Shaping a minibinder against BnaA08g20020D

A histidine sits among the leucines and isoleucines of a long, helical binding site on BnaA08g20020D, a protein from the Brassiceae. The binder facing it has 68 residues in three helices. All structures and binding effects described here come from computation, and none has been measured.

Target sequence, possibly one domain of the protein: MSSRRSSRSRQSGSSRISDDQISDLVTKLQHLIPELRRRRSDKVSASKVLQETCNYIRNLHREVDDLSDRLSELLASTDDDSAEAAIIRSLLNY

Starting binder: MEKIIEKIIKRIKSFIENYKFIKKEFLKAIELLEKNGDKEIAKKFLKEFADEDKKSNIDEIEKLLKKI

Co-folded model of the target and the binder:
Amino acid sequence: MSSRRSSRSRQSGSSRISDDQISDLVTKLQHLIPELRRRRSDKVSASKVLQETCNYIRNLHREVDDLSDRLSELLASTDDDSAEAAIIRSLLNY
Amino acid sequence: MEKIIEKIIKRIKSFIENYKFIKKEFLKAIELLEKNGDKEIAKKFLKEFADEDKKSNIDEIEKLLKKI
Repeated sequence: MSSRRSSRSRQSGSSRISDDQISDLVTKLQHLIPELRRRRSDKVSASKVLQETCNYIRNLHREVDDLSDRLSELLASTDDDSAEAAIIRSLLNY
Repeated sequence: MEKIIEKIIKRIKSFIENYKFIKKEFLKAIELLEKNGDKEIAKKFLKEFADEDKKSNIDEIEKLLKKI
């Protein structure tokens, strides 16, 4: 009886290698997403991590848009003619 | 007022850097799913990301903010 750590993973080597790489990237994403990073008590599926990553990307887009709107309002309330102000007004379709 | 403007610009730059890094890792995960044969899941998340990215002006905002 050969007991060289009988492995049940020999059925699909190609799929297993990709699963390890996916798991590594999913773990990296889990540490990058604040909502997932704070949840240290539970295992999170790869599908859930990818969905939360999409949600976080959507939130980043919204926050940038909100901050850009606030910046435009502040620049409109000042008579700043600097190149910085002109660039920002151009970005916001002033 | 100027101090607030600088703070907002700095915050926008920080969000853009976070987006770029997360986008890079997210697209790597999708590519691996596609190569591993999980093509339906890869298509789903790639489409969801593409729809969101299409609405975004992040590349344009970053380009303009580099002049500051």

Each mutant is built on the baseline, meaning the best design so far, and compared with it.

The first mutant changes binder Glu25 to Ile. The glutamate lies against target Lys28 and Leu29 and forms a salt bridge with the lysine. Predicted affinity increases sharply, and this becomes the baseline. Isoleucine keeps both neighbors and also reaches target Leu25. Covering these leucines with a nonpolar side chain is probably worth more than the salt bridge, which has to compete with water.

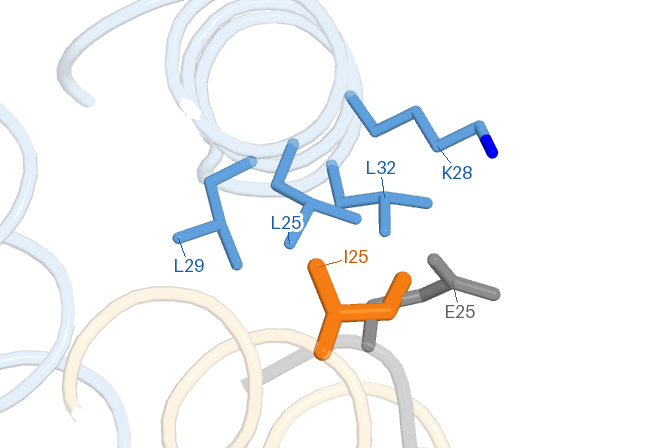
Binder Glu25 to Ile beside target Leu25, Lys28, Leu29 and Leu32, with the old side chain gray, the new one orange and target residues blue. These views use one predicted model apiece and draw its polar contacts as dashes; the text counts only contacts that most of the models share.

Next come binder Ile25 to Leu and Ile58 to Leu together. Ile25 touches target Leu25, Lys28 and Leu29, while Ile58 meets target His61 and Val64. The pair is predicted to diminish binding and is dropped. Binder Leu58 keeps the same partners, but the leucine at 25 retains only target Leu29. That suggests shape matters at 25 as well as greasiness, although neither edit is tested alone.

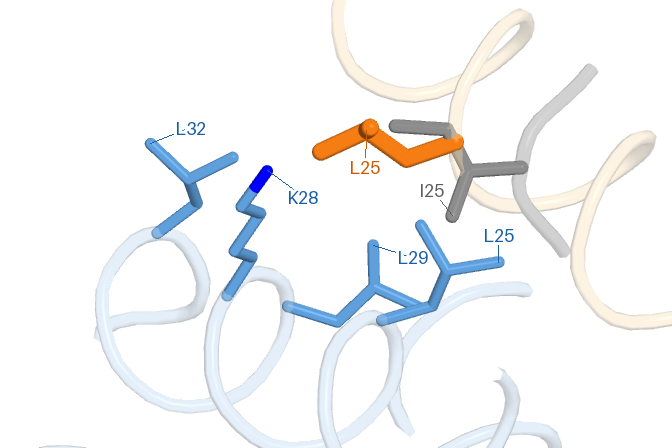
Binder Ile25 to Leu, with target Leu25, Lys28, Leu29 and Leu32.

Another mutant combines binder Met1 to His with Glu52 to Ile. Met1 rests on target Glu84, and Glu52 makes a salt bridge to target Arg58 and a hydrogen bond to His61. Computed binding goes up, so both edits join the baseline. His1 has no lasting target contact. Ile52 lies along target Ile57, Arg58 and His61, and binder Ser56 now hydrogen bonds to that histidine. Added nonpolar contact with a replacement hydrogen bond is a plausible explanation, but the credit belongs to the pair.

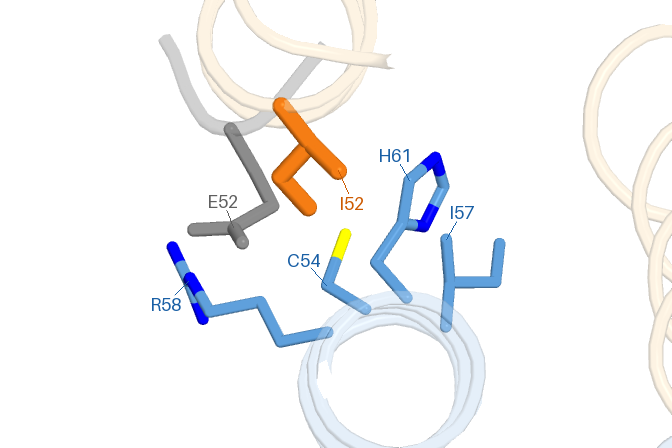
Binder Glu52 to Ile, with target Cys54, Ile57, Arg58 and His61.

Binder Ile25 to Gln replaces the side chain lying on target Leu25 and Leu29. This is computed to be strongly unfavorable, and isoleucine stays. Glutamine touches target Lys28 and Leu29 but misses Leu25, much as glutamate does. Since glutamine is neutral, the likely trouble with both is a polar tip that covers the leucines poorly.

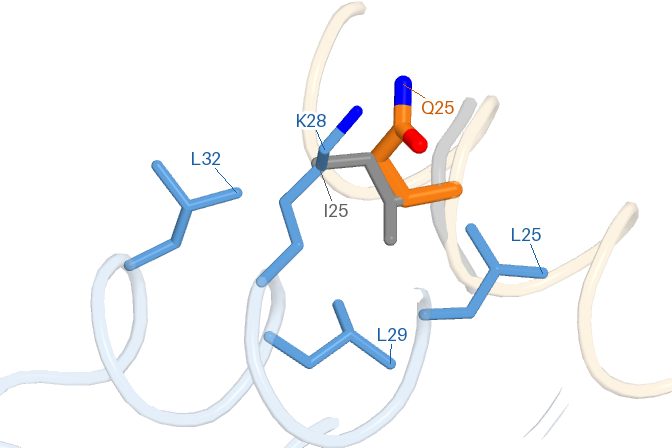
Binder Ile25 to Gln, with target Leu25, Lys28, Leu29 and Leu32.

Binder Ile12 to Ala is paired with Glu60 to Asp. Ile12 sits against target Leu67, whereas Glu60 only grazes target Leu91. Predicted affinity decreases, and neither edit is kept. Alanine hardly reaches Leu67, the aspartate has no consistent partner, and binder Arg11 ends up near the like-charged target Arg70. Lost cover over Leu67 seems the likeliest cost, though the effects cannot be separated.

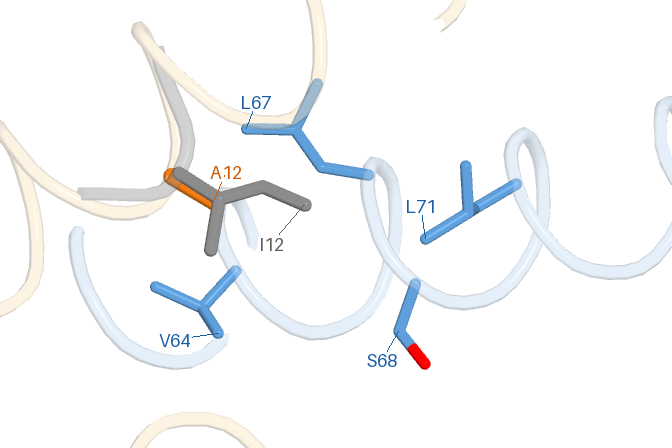
Binder Ile12 to Ala, with target Val64, Leu67, Ser68 and Leu71.

Binder Glu48 to Lys reverses a charge. The glutamate hydrogen bonds to target Gln51, touches Cys54 and forms a salt bridge with Arg58. The swap is predicted to be tolerated, with essentially no change, and the baseline stands. Lysine only brushes Gln51 and Cys54, and both polar bonds are gone. They apparently add little net stability, perhaps because water can satisfy the same groups.

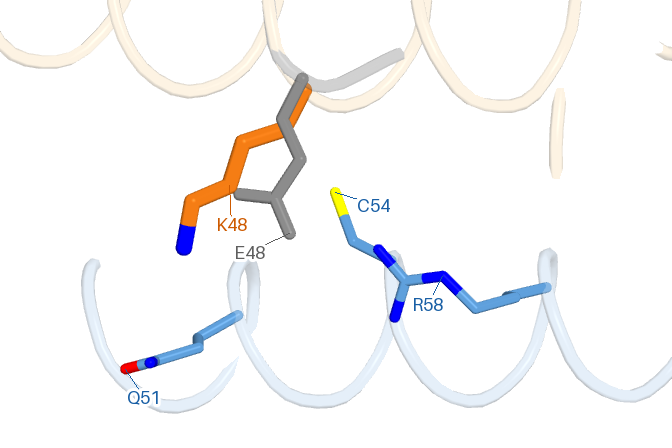
Binder Glu48 to Lys, with target Gln51, Cys54 and Arg58.

The next mutant carries binder Ile8 to Ser and Ser56 to Pro. Ile8 contacts target Leu67, Arg70 and Leu71, and Ser56, in a loop, hydrogen bonds to target His61. Together they are computed to be unfavorable and are discarded. Ser8 keeps only Leu71. Proline loses the hydrogen bond but touches target His61, Val64, Asp65 and Tyr94. Those extra neighbors may not repay the thinner packing at 8, or proline may itself strain the loop.

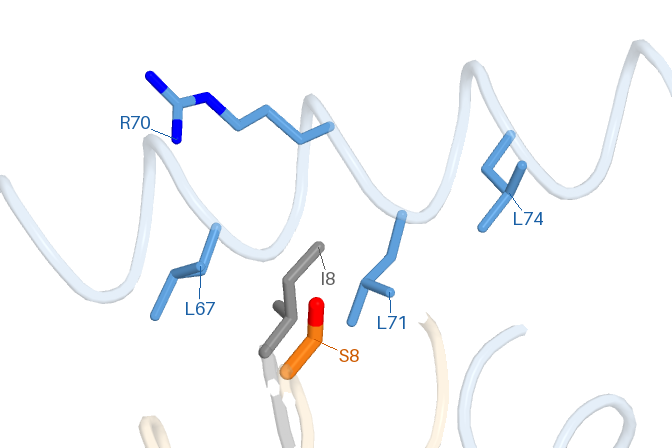
Binder Ile8 to Ser, with target Leu67, Arg70, Leu71 and Leu74.

Binder Ile58 to Thr alters a residue that leans on target His61. Computed binding stays about level, and the edit is not adopted. Threonine still touches the histidine and adds a hydrogen bond to it, while binder Ile52 loses contact with target Ile57 and His61. The gain and losses may cancel, as a histidine can accept either polar or nonpolar company.

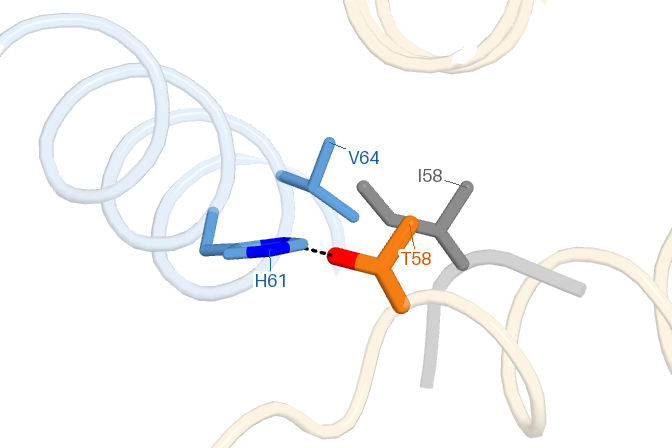
Binder Ile58 to Thr, with target His61 and Val64.

Binder Leu33 to Glu and Ser56 to Asp add acidic groups at separate places. Leu33 rests against target Ile22, and Ser56 is hydrogen bonded to target His61. The combination is predicted to be very damaging and is rejected. Glu33 scarcely meets Ile22, and Asp56 touches His61 without the hydrogen bond. Binder Asn36 also lets go of target Asp19 and Ile22. A charge beside Ile22 could loosen that end of the interface, but Asp56 may share the blame.

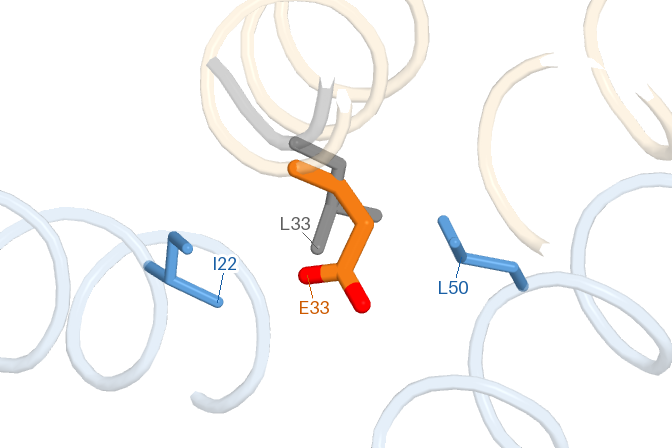
Binder Leu33 to Glu, with target Ile22 and Leu50.

Binder Phe26 to Glu replaces a ring seated on target Leu50, Thr53 and Cys54. Computed binding goes down steeply, so the phenylalanine remains. Glutamate still reaches Leu50 and Thr53 but loses Cys54. It probably pays heavily for shedding water in a largely nonpolar spot with no positive partner.

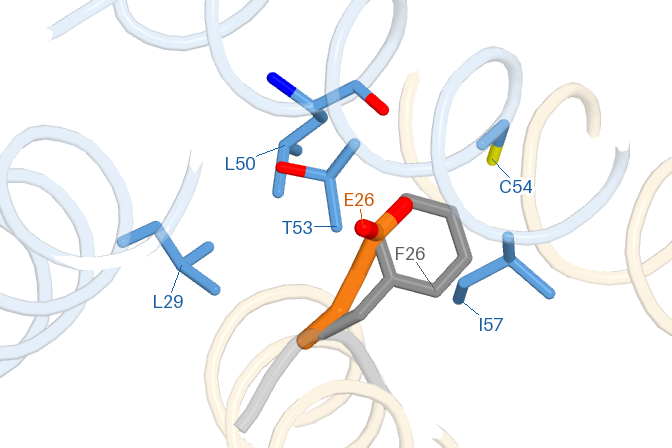
Binder Phe26 to Glu, with target Leu29, Leu50, Thr53, Cys54 and Ile57.

Binder Ile8 to Phe enlarges the side chain touching target Leu67, Arg70 and Leu71. The edit is predicted to diminish binding and is left behind. The ring keeps Arg70 and Leu71 but misses Leu67, while binder Ile5 loses target Leu74 and binder Phe15 loses target Leu60. The bulk may disturb how the first helix sits. Serine also misses Leu67, which suggests that isoleucine has the size and shape this position needs.

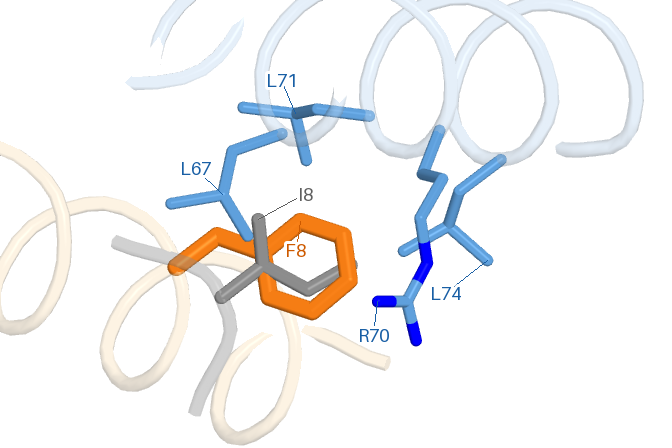
Binder Ile8 to Phe, with target Leu67, Arg70, Leu71 and Leu74.

On the second helix, binder Phe45 to Lys changes a residue covering target Ser47, Leu50 and Gln51. Predicted affinity decreases greatly, and the baseline is unchanged. Lysine keeps Leu50 and Gln51, even hydrogen bonding to the latter, but loses Ser47. A flexible, charged chain is presumably a poor substitute for a broad nonpolar ring.

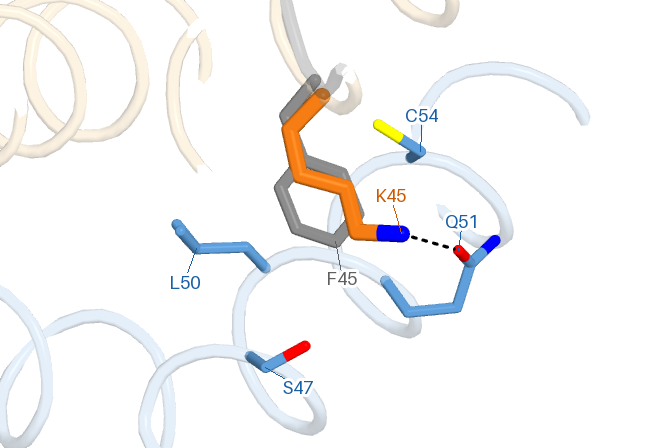
Binder Phe45 to Lys, with target Ser47, Leu50, Gln51 and Cys54.

On the third helix, binder Leu64 to Trp enlarges a residue that touches target Ile87 and Leu91. This is predicted to be advantageous and becomes the baseline. Tryptophan takes different partners altogether: target Ser68, Leu71, Ser72 and Leu75. Binder Ile9, Ile16 and Ile61 also gain contacts with target Leu71, Val64 and Ser68, respectively. The large ring seems to favor a different seating, so the benefit may extend beyond its own contacts.

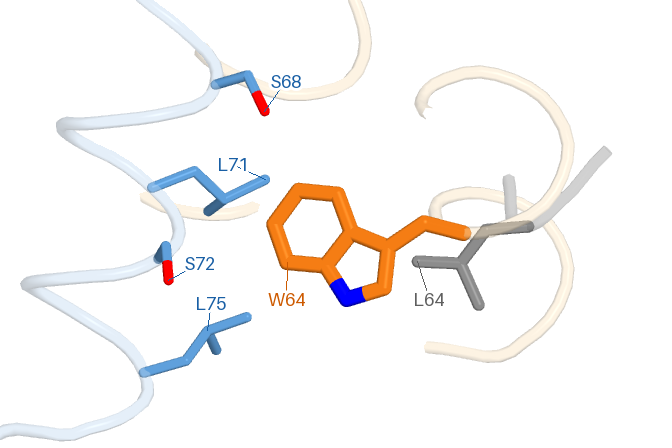
Binder Leu64 to Trp, with the old binder laid onto the new pose and target Ser68, Leu71, Ser72 and Leu75 drawn.

Binder Phe45 to Ala comes with Leu65 to Gly. Phe45 spans target Ser47, Leu50 and Gln51, while Leu65 only skims target Leu71. Computed binding goes down, and both edits are set aside. Alanine holds only Leu50, and glycine has no regular contact. Losing the ring is a likely cost, as with lysine, but glycine may also weaken the third helix.

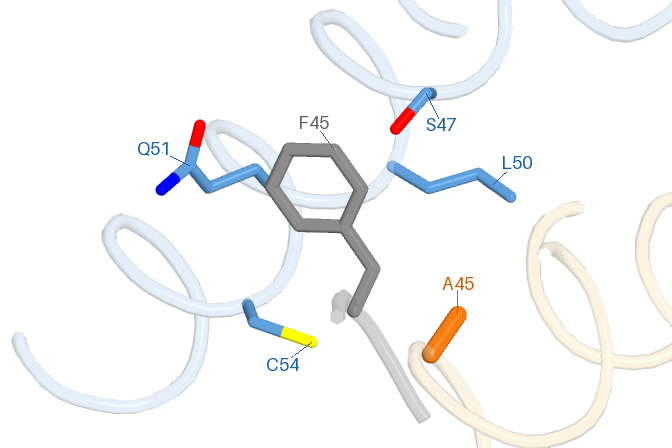
Binder Phe45 to Ala, with target Ser47, Leu50, Gln51 and Cys54.

Binder Leu32 to Ala trims a side chain that meets target Gln21 and Ile22. The edit is computed to be roughly neutral and is not carried forward. Alanine makes only glancing contact with target Ile22 and Leu25, and binder Ile25 slips off target Leu25. Why these losses cost so little is unclear from the contacts.

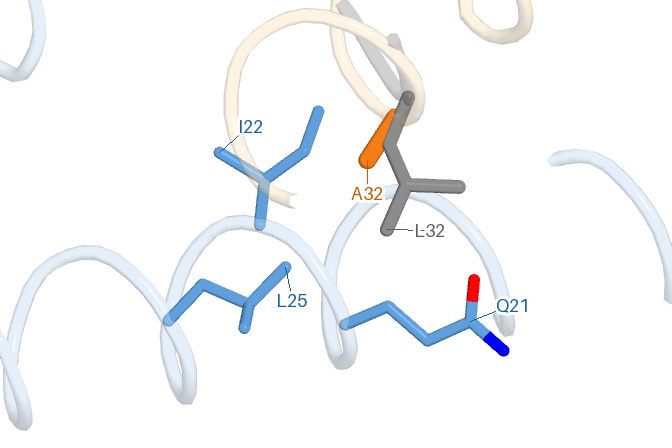
Binder Leu32 to Ala, with target Gln21, Ile22 and Leu25.

Binder Leu33 to Pro is combined with Trp64 to Asn. Leu33 touches target Ile22, and Trp64 covers target Ser68, Leu71, Ser72 and Leu75. The pair is predicted to diminish binding severely and is not kept. Proline makes no stable target contact. Asn64 moves to target Leu91 and hydrogen bonds to its backbone, while the contacts that binder Ile9 and Ile16 gained with tryptophan disappear. Losing that seating could explain the drop, as could a proline distorting the first helix.

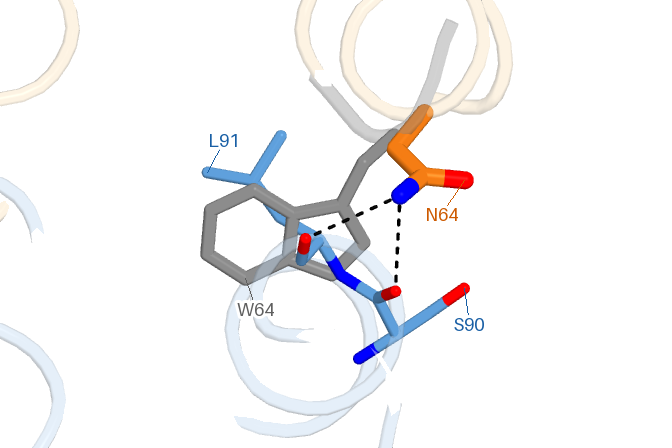
Binder Trp64 to Asn, with the old binder laid onto the new pose and target Ser90 and Leu91 drawn.

The best design overall carries Met1 to His, Glu25 to Ile, Glu52 to Ile and Leu64 to Trp. Its predicted binding is far better than the starting binder's, and its interface is modelled with confidence.

Final binder: HEKIIEKIIKRIKSFIENYKFIKKIFLKAIELLEKNGDKEIAKKFLKEFADIDKKSNIDEIEKWLKKI

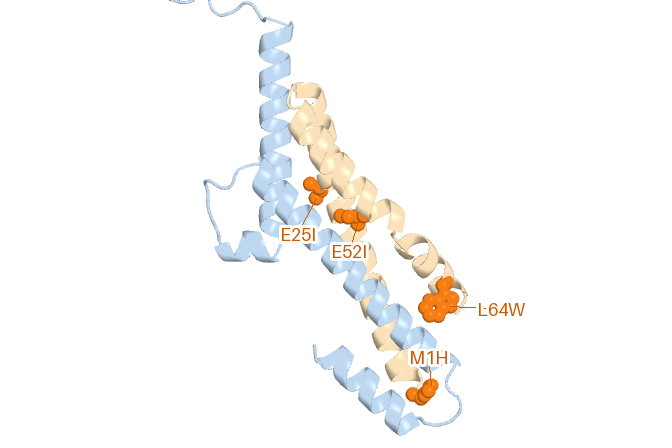
The final complex, with the target pale blue, the binder pale orange and side chains that differ from the start as orange spheres.

The predictions favor well-fitted nonpolar side chains along this target. Single edits support isoleucine at binder 25 over target Leu25 and Leu29, phenylalanines at binder 26 and 45 around target Leu50, isoleucine at binder 8 by target Leu67 and Leu71, and tryptophan at binder 64 over target Leu71 and Leu75. Paired edits point less firmly to binder Ile12, Leu33 and Ile52, and to Ser56 as a partner for target His61. Binder positions 32, 48 and 58 accept the substitutions tried.

The models argue against polar residues at binder 25, charges in place of either phenylalanine, extra bulk at 8 and, more tentatively, glycine or proline within helices. A salt bridge or hydrogen bond here is generally predicted to be worth less than close cover of the target's leucines and isoleucines.